Editing a nanobody against a DUF6883 protein

The target is a DUF6883 domain-containing protein from Imperialibacter, and the sequence used may be just one domain of it.

Target sequence: MKVIVEKEKITRYLLNTDHPDGSSKAYFFIKHGFQVNHWKAFENALLAHFEQFQSSNAQEITPFGLKYILTGYIETPNGESVLIKSVWFKEKEANFLKLVTAYPY

The binder is a 120-residue nanobody with three binding loops, CDR1 to CDR3.

Starting sequence: QVQLQESGGGLVQPGGSLRLSCAASGSTVRIGRMGWYRQAPGKQREQVATISVSGFTNYADSVKGRFTISRDNAKNTVYLQMNSLKPEDTAVYYCNARLFLPGPREADSWGQGTQVTVSS

A model of the two together, with the target as the first chain:
């Protein structure tokens, strides 16, 4: 199964301090060294987090697909590890998971 | 139960180069950040360089531009290329690996160290 982190999820939401719903998440990740102009670094860190913690996920079945909630560490550019929750979604009939959000735990 | 085995230390003249390696074996637990620390006689242990699973690197100011850290995730092995060595780099170099354990929690594993001596 393919795991996807969309560029726009990073640049318009998770690292966007002006986002009406995501600004506190953006401040958190930027504080730990993630930069919007190096969005691929955040993508790679999120994918590594998923790979390391996918076996201890919580699953929620919805009418529209499967929701995966992971609790685990993400490694940051500053050399630290921080504990986060990440939410991933697989639509019915899809063969991929997409990142929905991530935030401090 | 992760074991770290360092190699590549030795005696080298000032200006010379060495390459350290550290292979992790044992447990299948999640290995995160790996790195190198060093301790000279009578001094506190200091961080030299670290590298995360996805490639974030951090270096001590004293080694920036001279040392390069890299890793091979498939082999759980970290490398330190040490160029333009100075007598001040003389120390025992220790490999470190961060382990992500259930709970969740973190633990560190340490190697036994490898001696690097820079002397004419």
């Amino acid at each position: 199964m393919k795991v996807i982190v969309e560029k726009e999820k990073i640049t318009r939401y998770l690292l966007n301090t002006d986002h009406p719903d995501g600004s506190s998440k953006a401040y958190f990740f930027i504080k730990h060294g993630f930069q919007v102009n190096h969005w691929k670094a955040f993508e790679n860190a999120l994918l590594a987090h998923f790979e390391q913690f996918q076996s201890s996920n919580a699953q929620e079945i919805t009418p529209f697909g499967l929701k995966y909630i992971l609790t685990g560490y993400i490694e940051t550019p500053n050399g630290e590890s921080v504990l986060i929750k990440s939410v991933w979604f697989k639509e019915k009939e899809a063969n991929f998971l997409k990142l929905v959000t991530a935030y401090p735990y | 139960q992760v074991q770290l085995q360092e190699s590549g230390g030795g005696l080298v003249q000032p200006g010379g180069s060495l390459r350290l390696s550290c292979a992790a074996s044992g447990s299948t637990v999640r290995i995160g950040r790996m790195g190198w620390y060093r301790q000279a006689p009578g001094k506190q242990r200091e961080q030299v360089a670290t590298i995360s699973v996805s490639g974030f690197t951090n270096y001590a100011d004293s080694v920036k531009g001279r040392f390069t850290i890299s890793r091979d995730n498939a082999k759980n092995t970290v490398y330190l290329q040490m160029n333009s060595l100075k007598p001040e780099d003389t120390a025992v170099y220790y490999c470190n690996a961060r382990l992500f354990l259930p709970g969740p929690r973190e633990a560190d594993s340490w190697g036994q160290g490898t001696q690097v001596t820079v002397s004419s």

Numbering runs sequentially along each chain, not by an antibody scheme. The target's site spans helical residues (A41, N44, A45, A48, Q52, F53), strand residues (Y73, E75, T76, G79, E80, S81, L83) and loop residues (F34, P77, N78).

All structures and outcomes here are computed, and none is confirmed by experiment. Each trial edits the working design, the best nanobody so far, and edits carry forward only where stated.

1. Problem: What does F56Y/N58E/R105H do across CDR2 and CDR3? Solution: Predicted binding is sharply reduced, and the model cannot place the nanobody reliably. In the working design, F56 nestles among the target's F34, A41, A45, E75, T76 and P77, while N58 hydrogen-bonds to the backbone of target P77. An added hydroxyl or charge may suit this patch poorly, but the three edits cannot be separated.

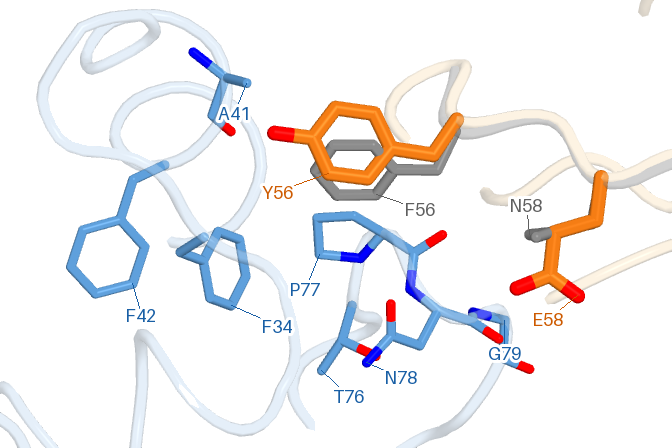
F56Y/N58E overlaid on the earlier pose near target F34, A41 and P77, with old side chains gray, new ones orange and target residues blue. In every panel, a dashed line is a polar contact in that particular model; the discussion ignores those that don't recur across predictions.

2. Problem: How does R30Y fare in CDR1? Solution: The modelled interaction gets much weaker, with no dependable placement. R30 lies against target Q52 and F53, hydrogen-bonding to the target's Q52 backbone and S55. A rigid ring may fit badly where the flexible arginine sits.

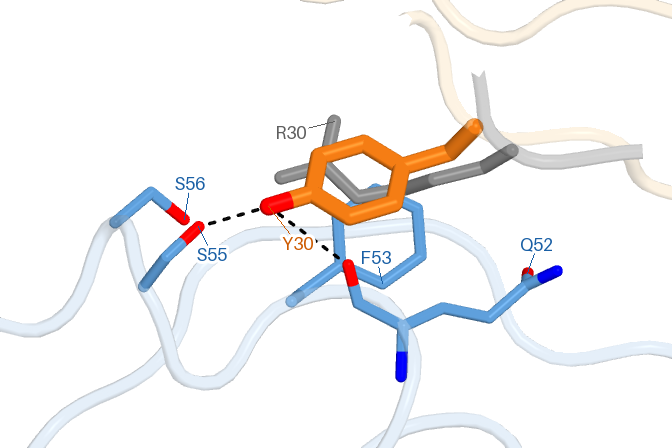
R30Y beside target Q52, F53 and S55.

3. Problem: What follows from S52G in CDR2? Solution: It is predicted to be very harmful, leaving the pose uncertain. The binder's S52 rests against target E75. Glycine removes that side chain and may also loosen the loop.

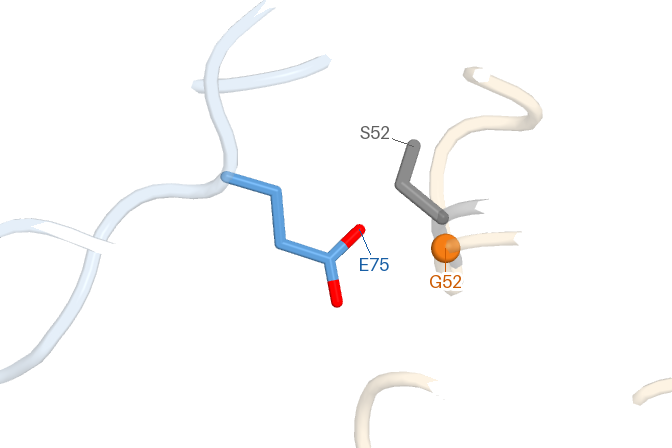
S52G beside target E75.

4. Problem: What about R33K/N58D/P104E, one edit in each loop? Solution: Predicted binding is greatly reduced, and no trustworthy complex emerges. R33 hydrogen-bonds to the backbone of target G79, and P104 touches target L83. Lysine has a shorter reach and glutamate is an awkward neighbour for leucine, though any of the edits could be responsible.

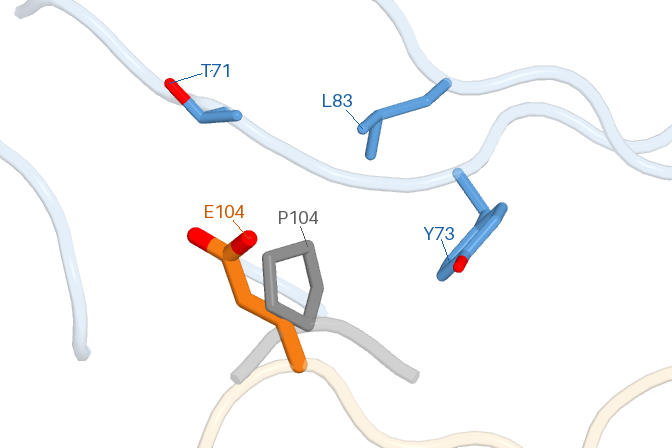
P104E overlaid on the earlier pose near target Y73 and L83.

5. Problem: What does R105W do in CDR3? Solution: The modelled interaction becomes far weaker and its geometry doubtful. R105 only grazes target Y73, so its contacts do not explain a loss this large.

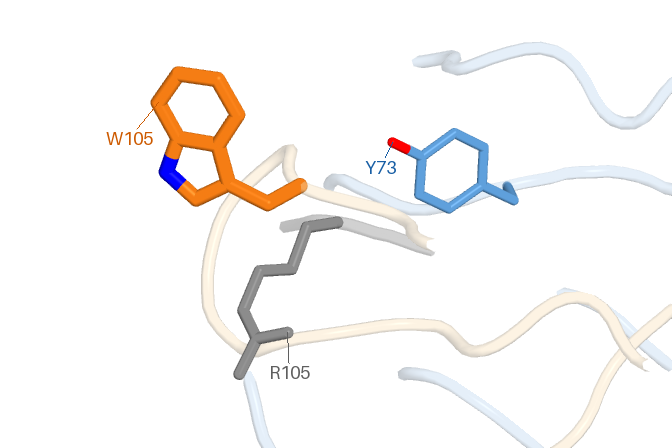
R105W beside target Y73.

6. Problem: How does G32T/R33N/F100K work out in CDR1 and CDR3? Solution: The set is predicted to be very harmful, with no settled pose. F100 lies against target Q52, F53, Y73, E75 and S81. Lysine puts a charge on this partly aromatic surface, but lost flexibility at binder position 32 or lost reach at 33 could also matter.

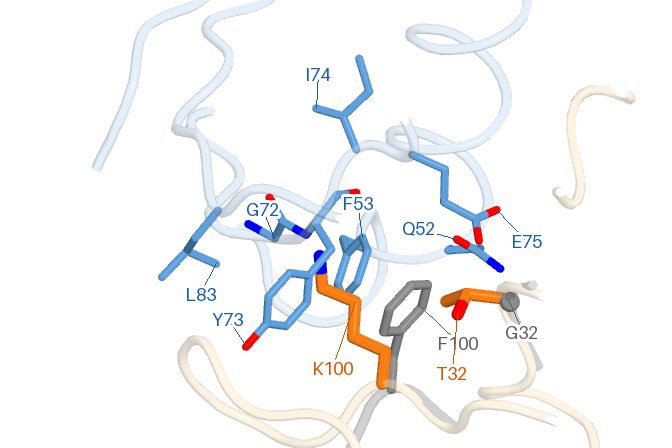
G32T/F100K overlaid on the earlier pose near target Q52, F53, Y73 and E75.

7. Problem: What comes of V53Q/N58V/F100H in CDR2 and CDR3? Solution: Predicted binding is much reduced, and the placement is unreliable. Valine cannot reproduce N58's side-chain hydrogen bonding, and histidine is smaller and more polar than F100. Either might contribute, as might glutamine at binder position 53.

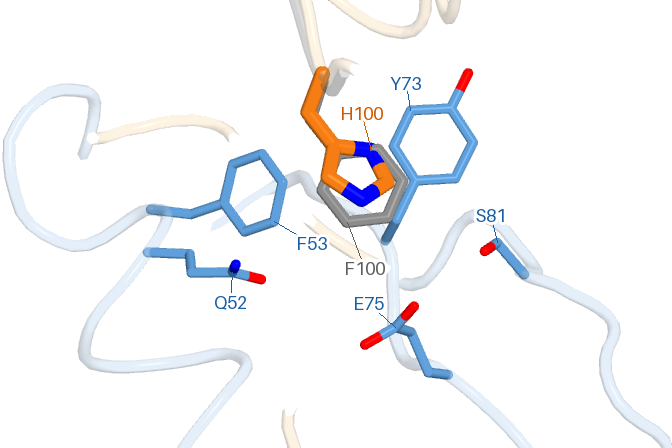
F100H overlaid on the earlier pose near target F53, Y73 and E75.

8. Problem: And P104M alone, in CDR3? Solution: The modelled interaction weakens drastically, and the model finds no convincing fit. Methionine is hydrophobic enough for target L83, so proline's value may lie in holding the loop's shape.

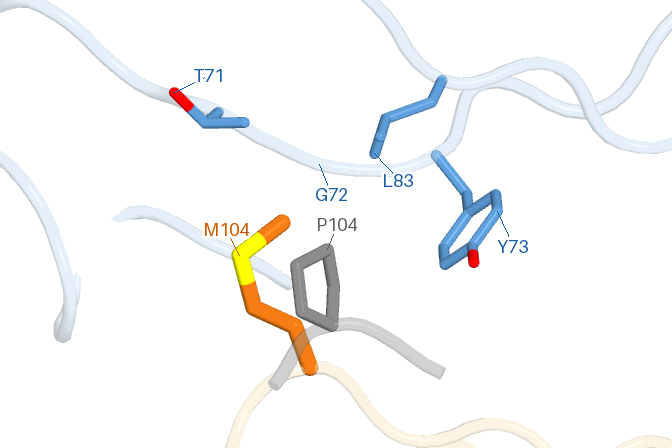
P104M overlaid on the earlier pose near target Y73 and L83.

9. Problem: What does R30H/G32N/S54G do to CDR1 and CDR2? Solution: It is predicted to be highly harmful, and the pose becomes uncertain. Binder position 30 again receives a ring, G32 gains bulk near target Q52 and E75, and S54 loses the side chain facing target N44. Their separate effects are unknown.

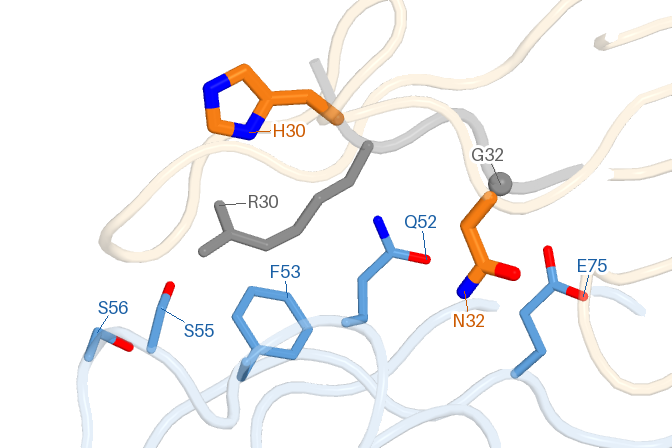
R30H/G32N near target Q52, F53, S55 and E75.

10. Problem: How does F56M/N58F/F100L fare in CDR2 and CDR3? Solution: Predicted binding is steeply reduced, with no credible arrangement of the chains. Methionine and leucine remain hydrophobic but lack the flat faces of F56 and F100. Shape may matter, although N58F also removes a hydrogen-bonding group.

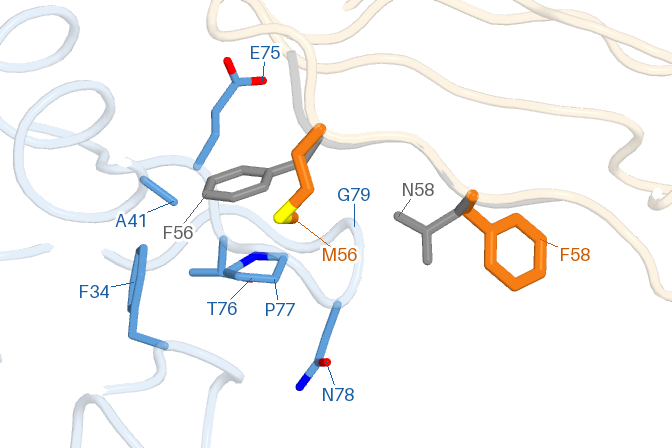
F56M/N58F overlaid on the earlier pose near target F34, A41 and P77.

11. Problem: What about F56W/N58S/F100W at the same positions? Solution: The modelled interaction gets far weaker, and its placement cannot be trusted. Tryptophan may be too large for either phenylalanine's space, or serine too short to reach target P77.

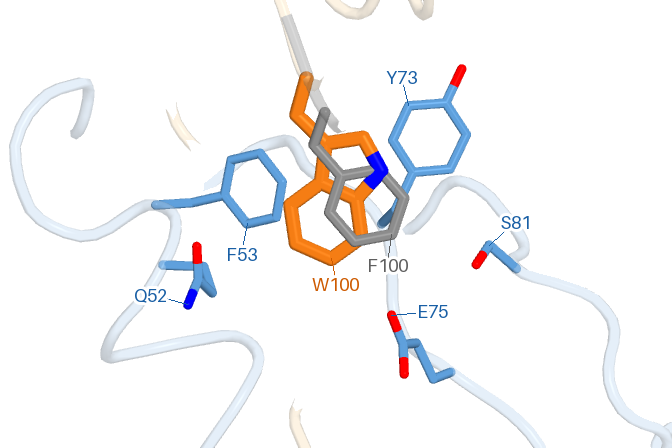
F100W among target Q52, F53, Y73, E75 and S81.

12. Problem: What results from R33G/S52D/N58A in CDR1 and CDR2? Solution: The combination is predicted to be very harmful, giving no reliable pose. It strips the side chains that reach the backbone of target G79 and P77. It also sets aspartate beside target E75, where like charges could repel.

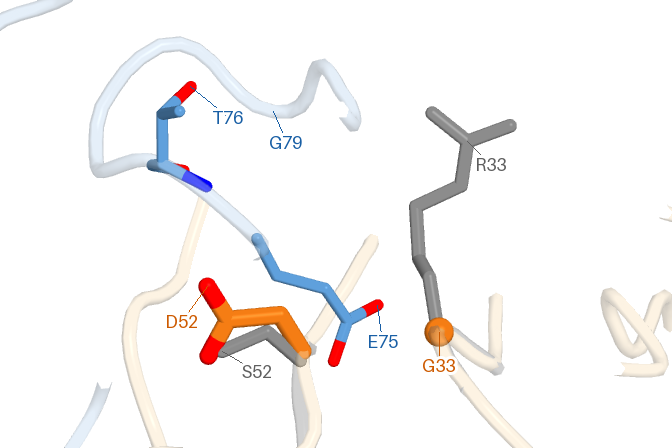
R33G/S52D overlaid on the earlier pose near target E75, T76 and G79.

13. Problem: How does R33Q/S52Y/F100Y do across all three loops? Solution: Predicted binding is heavily reduced, and the complex is poorly defined. R33 loses its charge near target G79, S52 grows considerably beside target E75, and F100 gains a hydroxyl. This trial cannot apportion the loss.

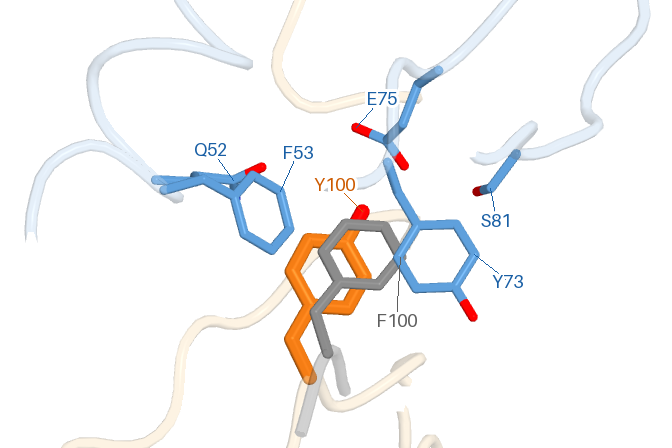
F100Y overlaid on the earlier pose near target F53, Y73 and S81.

14. Problem: What does V53H do in CDR2? Solution: The modelled interaction gets weaker. Histidine keeps valine's backbone hydrogen bond to target E75. Binder S54 gains hydrogen bonds to E75 but leaves target N44, while F100 loses touch with E75 and P104 meets target Y73. The larger side chain seems to shift the fit, and the new bonds do not compensate.

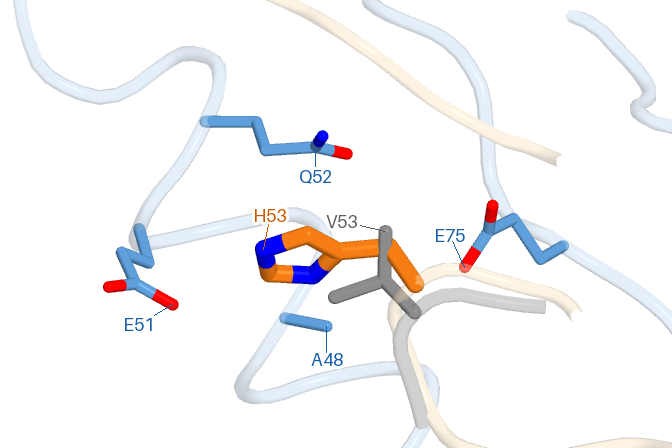
V53H near target A48, E51, Q52 and E75.

15. Problem: What happens with S52Y alone? Solution: It is predicted to be severely harmful, with no dependable pose. Tyrosine probably crowds the space by target E75. Together with the glycine result, this suggests that binder position 52 needs a small side chain.

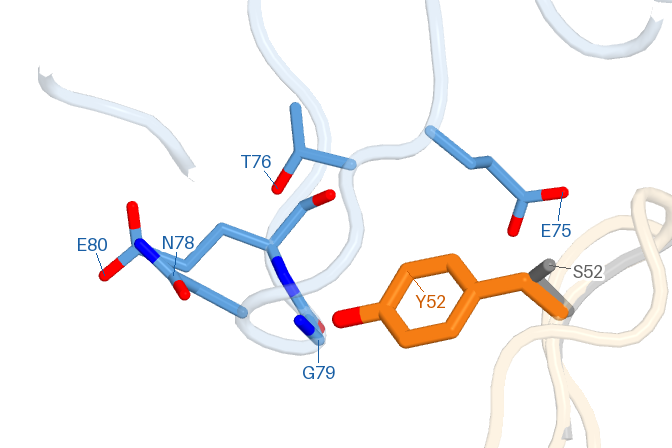
S52Y overlaid on the earlier pose near target E75, T76 and G79.

16. Problem: How does F56I fare by itself? Solution: Predicted binding is greatly reduced, and the placement is in doubt. Branched isoleucine probably cannot cover the patch around target F34, A41 and P77 as phenylalanine does. Hydrophobicity alone appears insufficient.

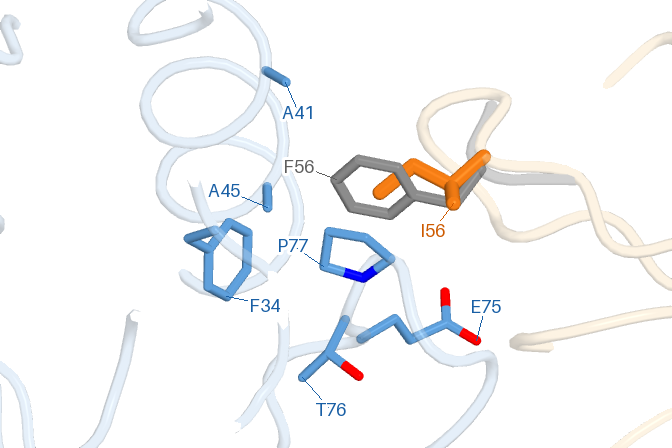
F56I overlaid on the earlier pose near target F34, A41, A45 and P77.

17. Problem: What does R30I/S52A/E106I do across all three loops? Solution: The modelled interaction gets much stronger, and this becomes the working design. I30 gives up arginine's hydrogen bonds but still rests on target Q52 and F53. A52 stays against target E75, and I106 against target Y73. Binder R98 gains a hydrogen bond to the backbone of target G79, P104 reaches Y73, and F100 loses contact with Q52. Isoleucines plausibly suit the aromatic F53 and Y73 better than charged residues do, but no single edit can take the credit.

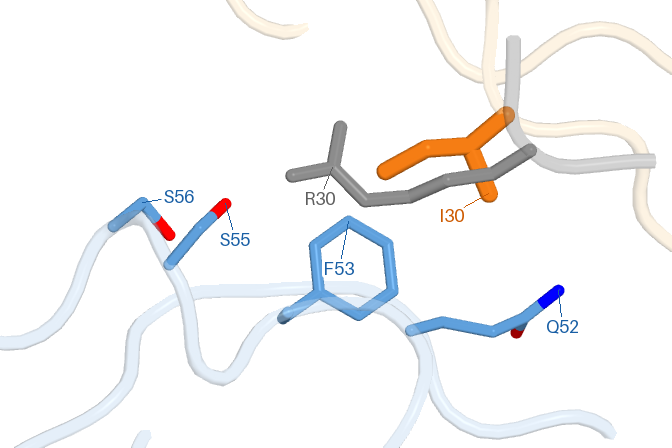
R30I beside target Q52, F53 and S55.

18. Problem: What follows from A52S, which restores the original CDR2 residue? Solution: Predicted binding is improved, and the edit is kept. Serine and alanine both touch target E75, so the contacts do not explain the difference, though a hydroxyl may suit that polar neighbour. The previous gain evidently does not depend on S52A.

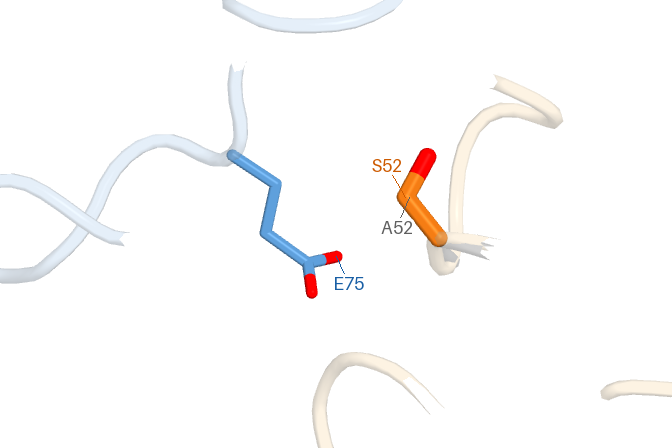
A52S beside target E75.

The best design is the starting nanobody plus R30I/E106I. Its predicted binding is far stronger than at the start, and its modelled interface is confident.

Final sequence: QVQLQESGGGLVQPGGSLRLSCAASGSTVIIGRMGWYRQAPGKQREQVATISVSGFTNYADSVKGRFTISRDNAKNTVYLQMNSLKPEDTAVYYCNARLFLPGPRIADSWGQGTQVTVSS

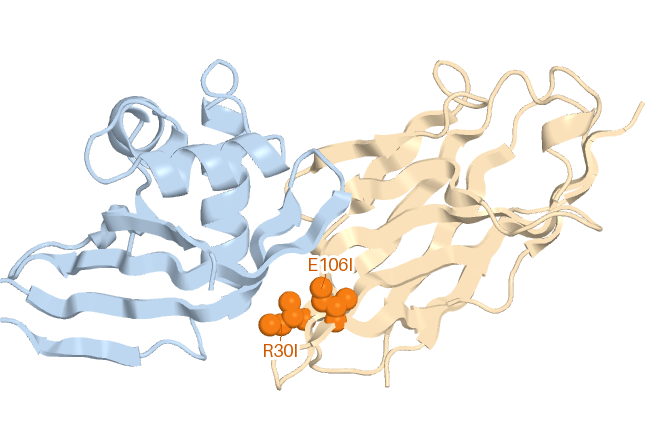
The final complex, with the target pale blue, the binder pale orange and side chains that differ from the start shown as orange spheres.

So what does this target want? The predictions favor hydrophobic side chains against its exposed aromatics: binder I30 on target F53 and I106 on target Y73, a benefit seen only with the two together. They favor phenylalanine at binder position 56, in the patch around target F34 and P77, along with serine at 52, valine over histidine at 53, and proline at 104. F100 spans target F53 and Y73 and looks worth keeping, although it is never edited alone.

Hydrogen bonds complete the final model. Binder R33 and R98 reach the backbone of target G79, R98 also reaches S81, and N58 meets the backbone of P77. The binder's own backbone bonds to target Q52 through I31, to E75 through R33 and V53, and to Y73 through R105.

The predictions argue against rings at binder position 30, glycine or bulk at 52, isoleucine at 56, methionine at 104 and tryptophan at 105. Substitutions at 33, 58 and 100 appear only in losing combinations, so the case against each is less certain.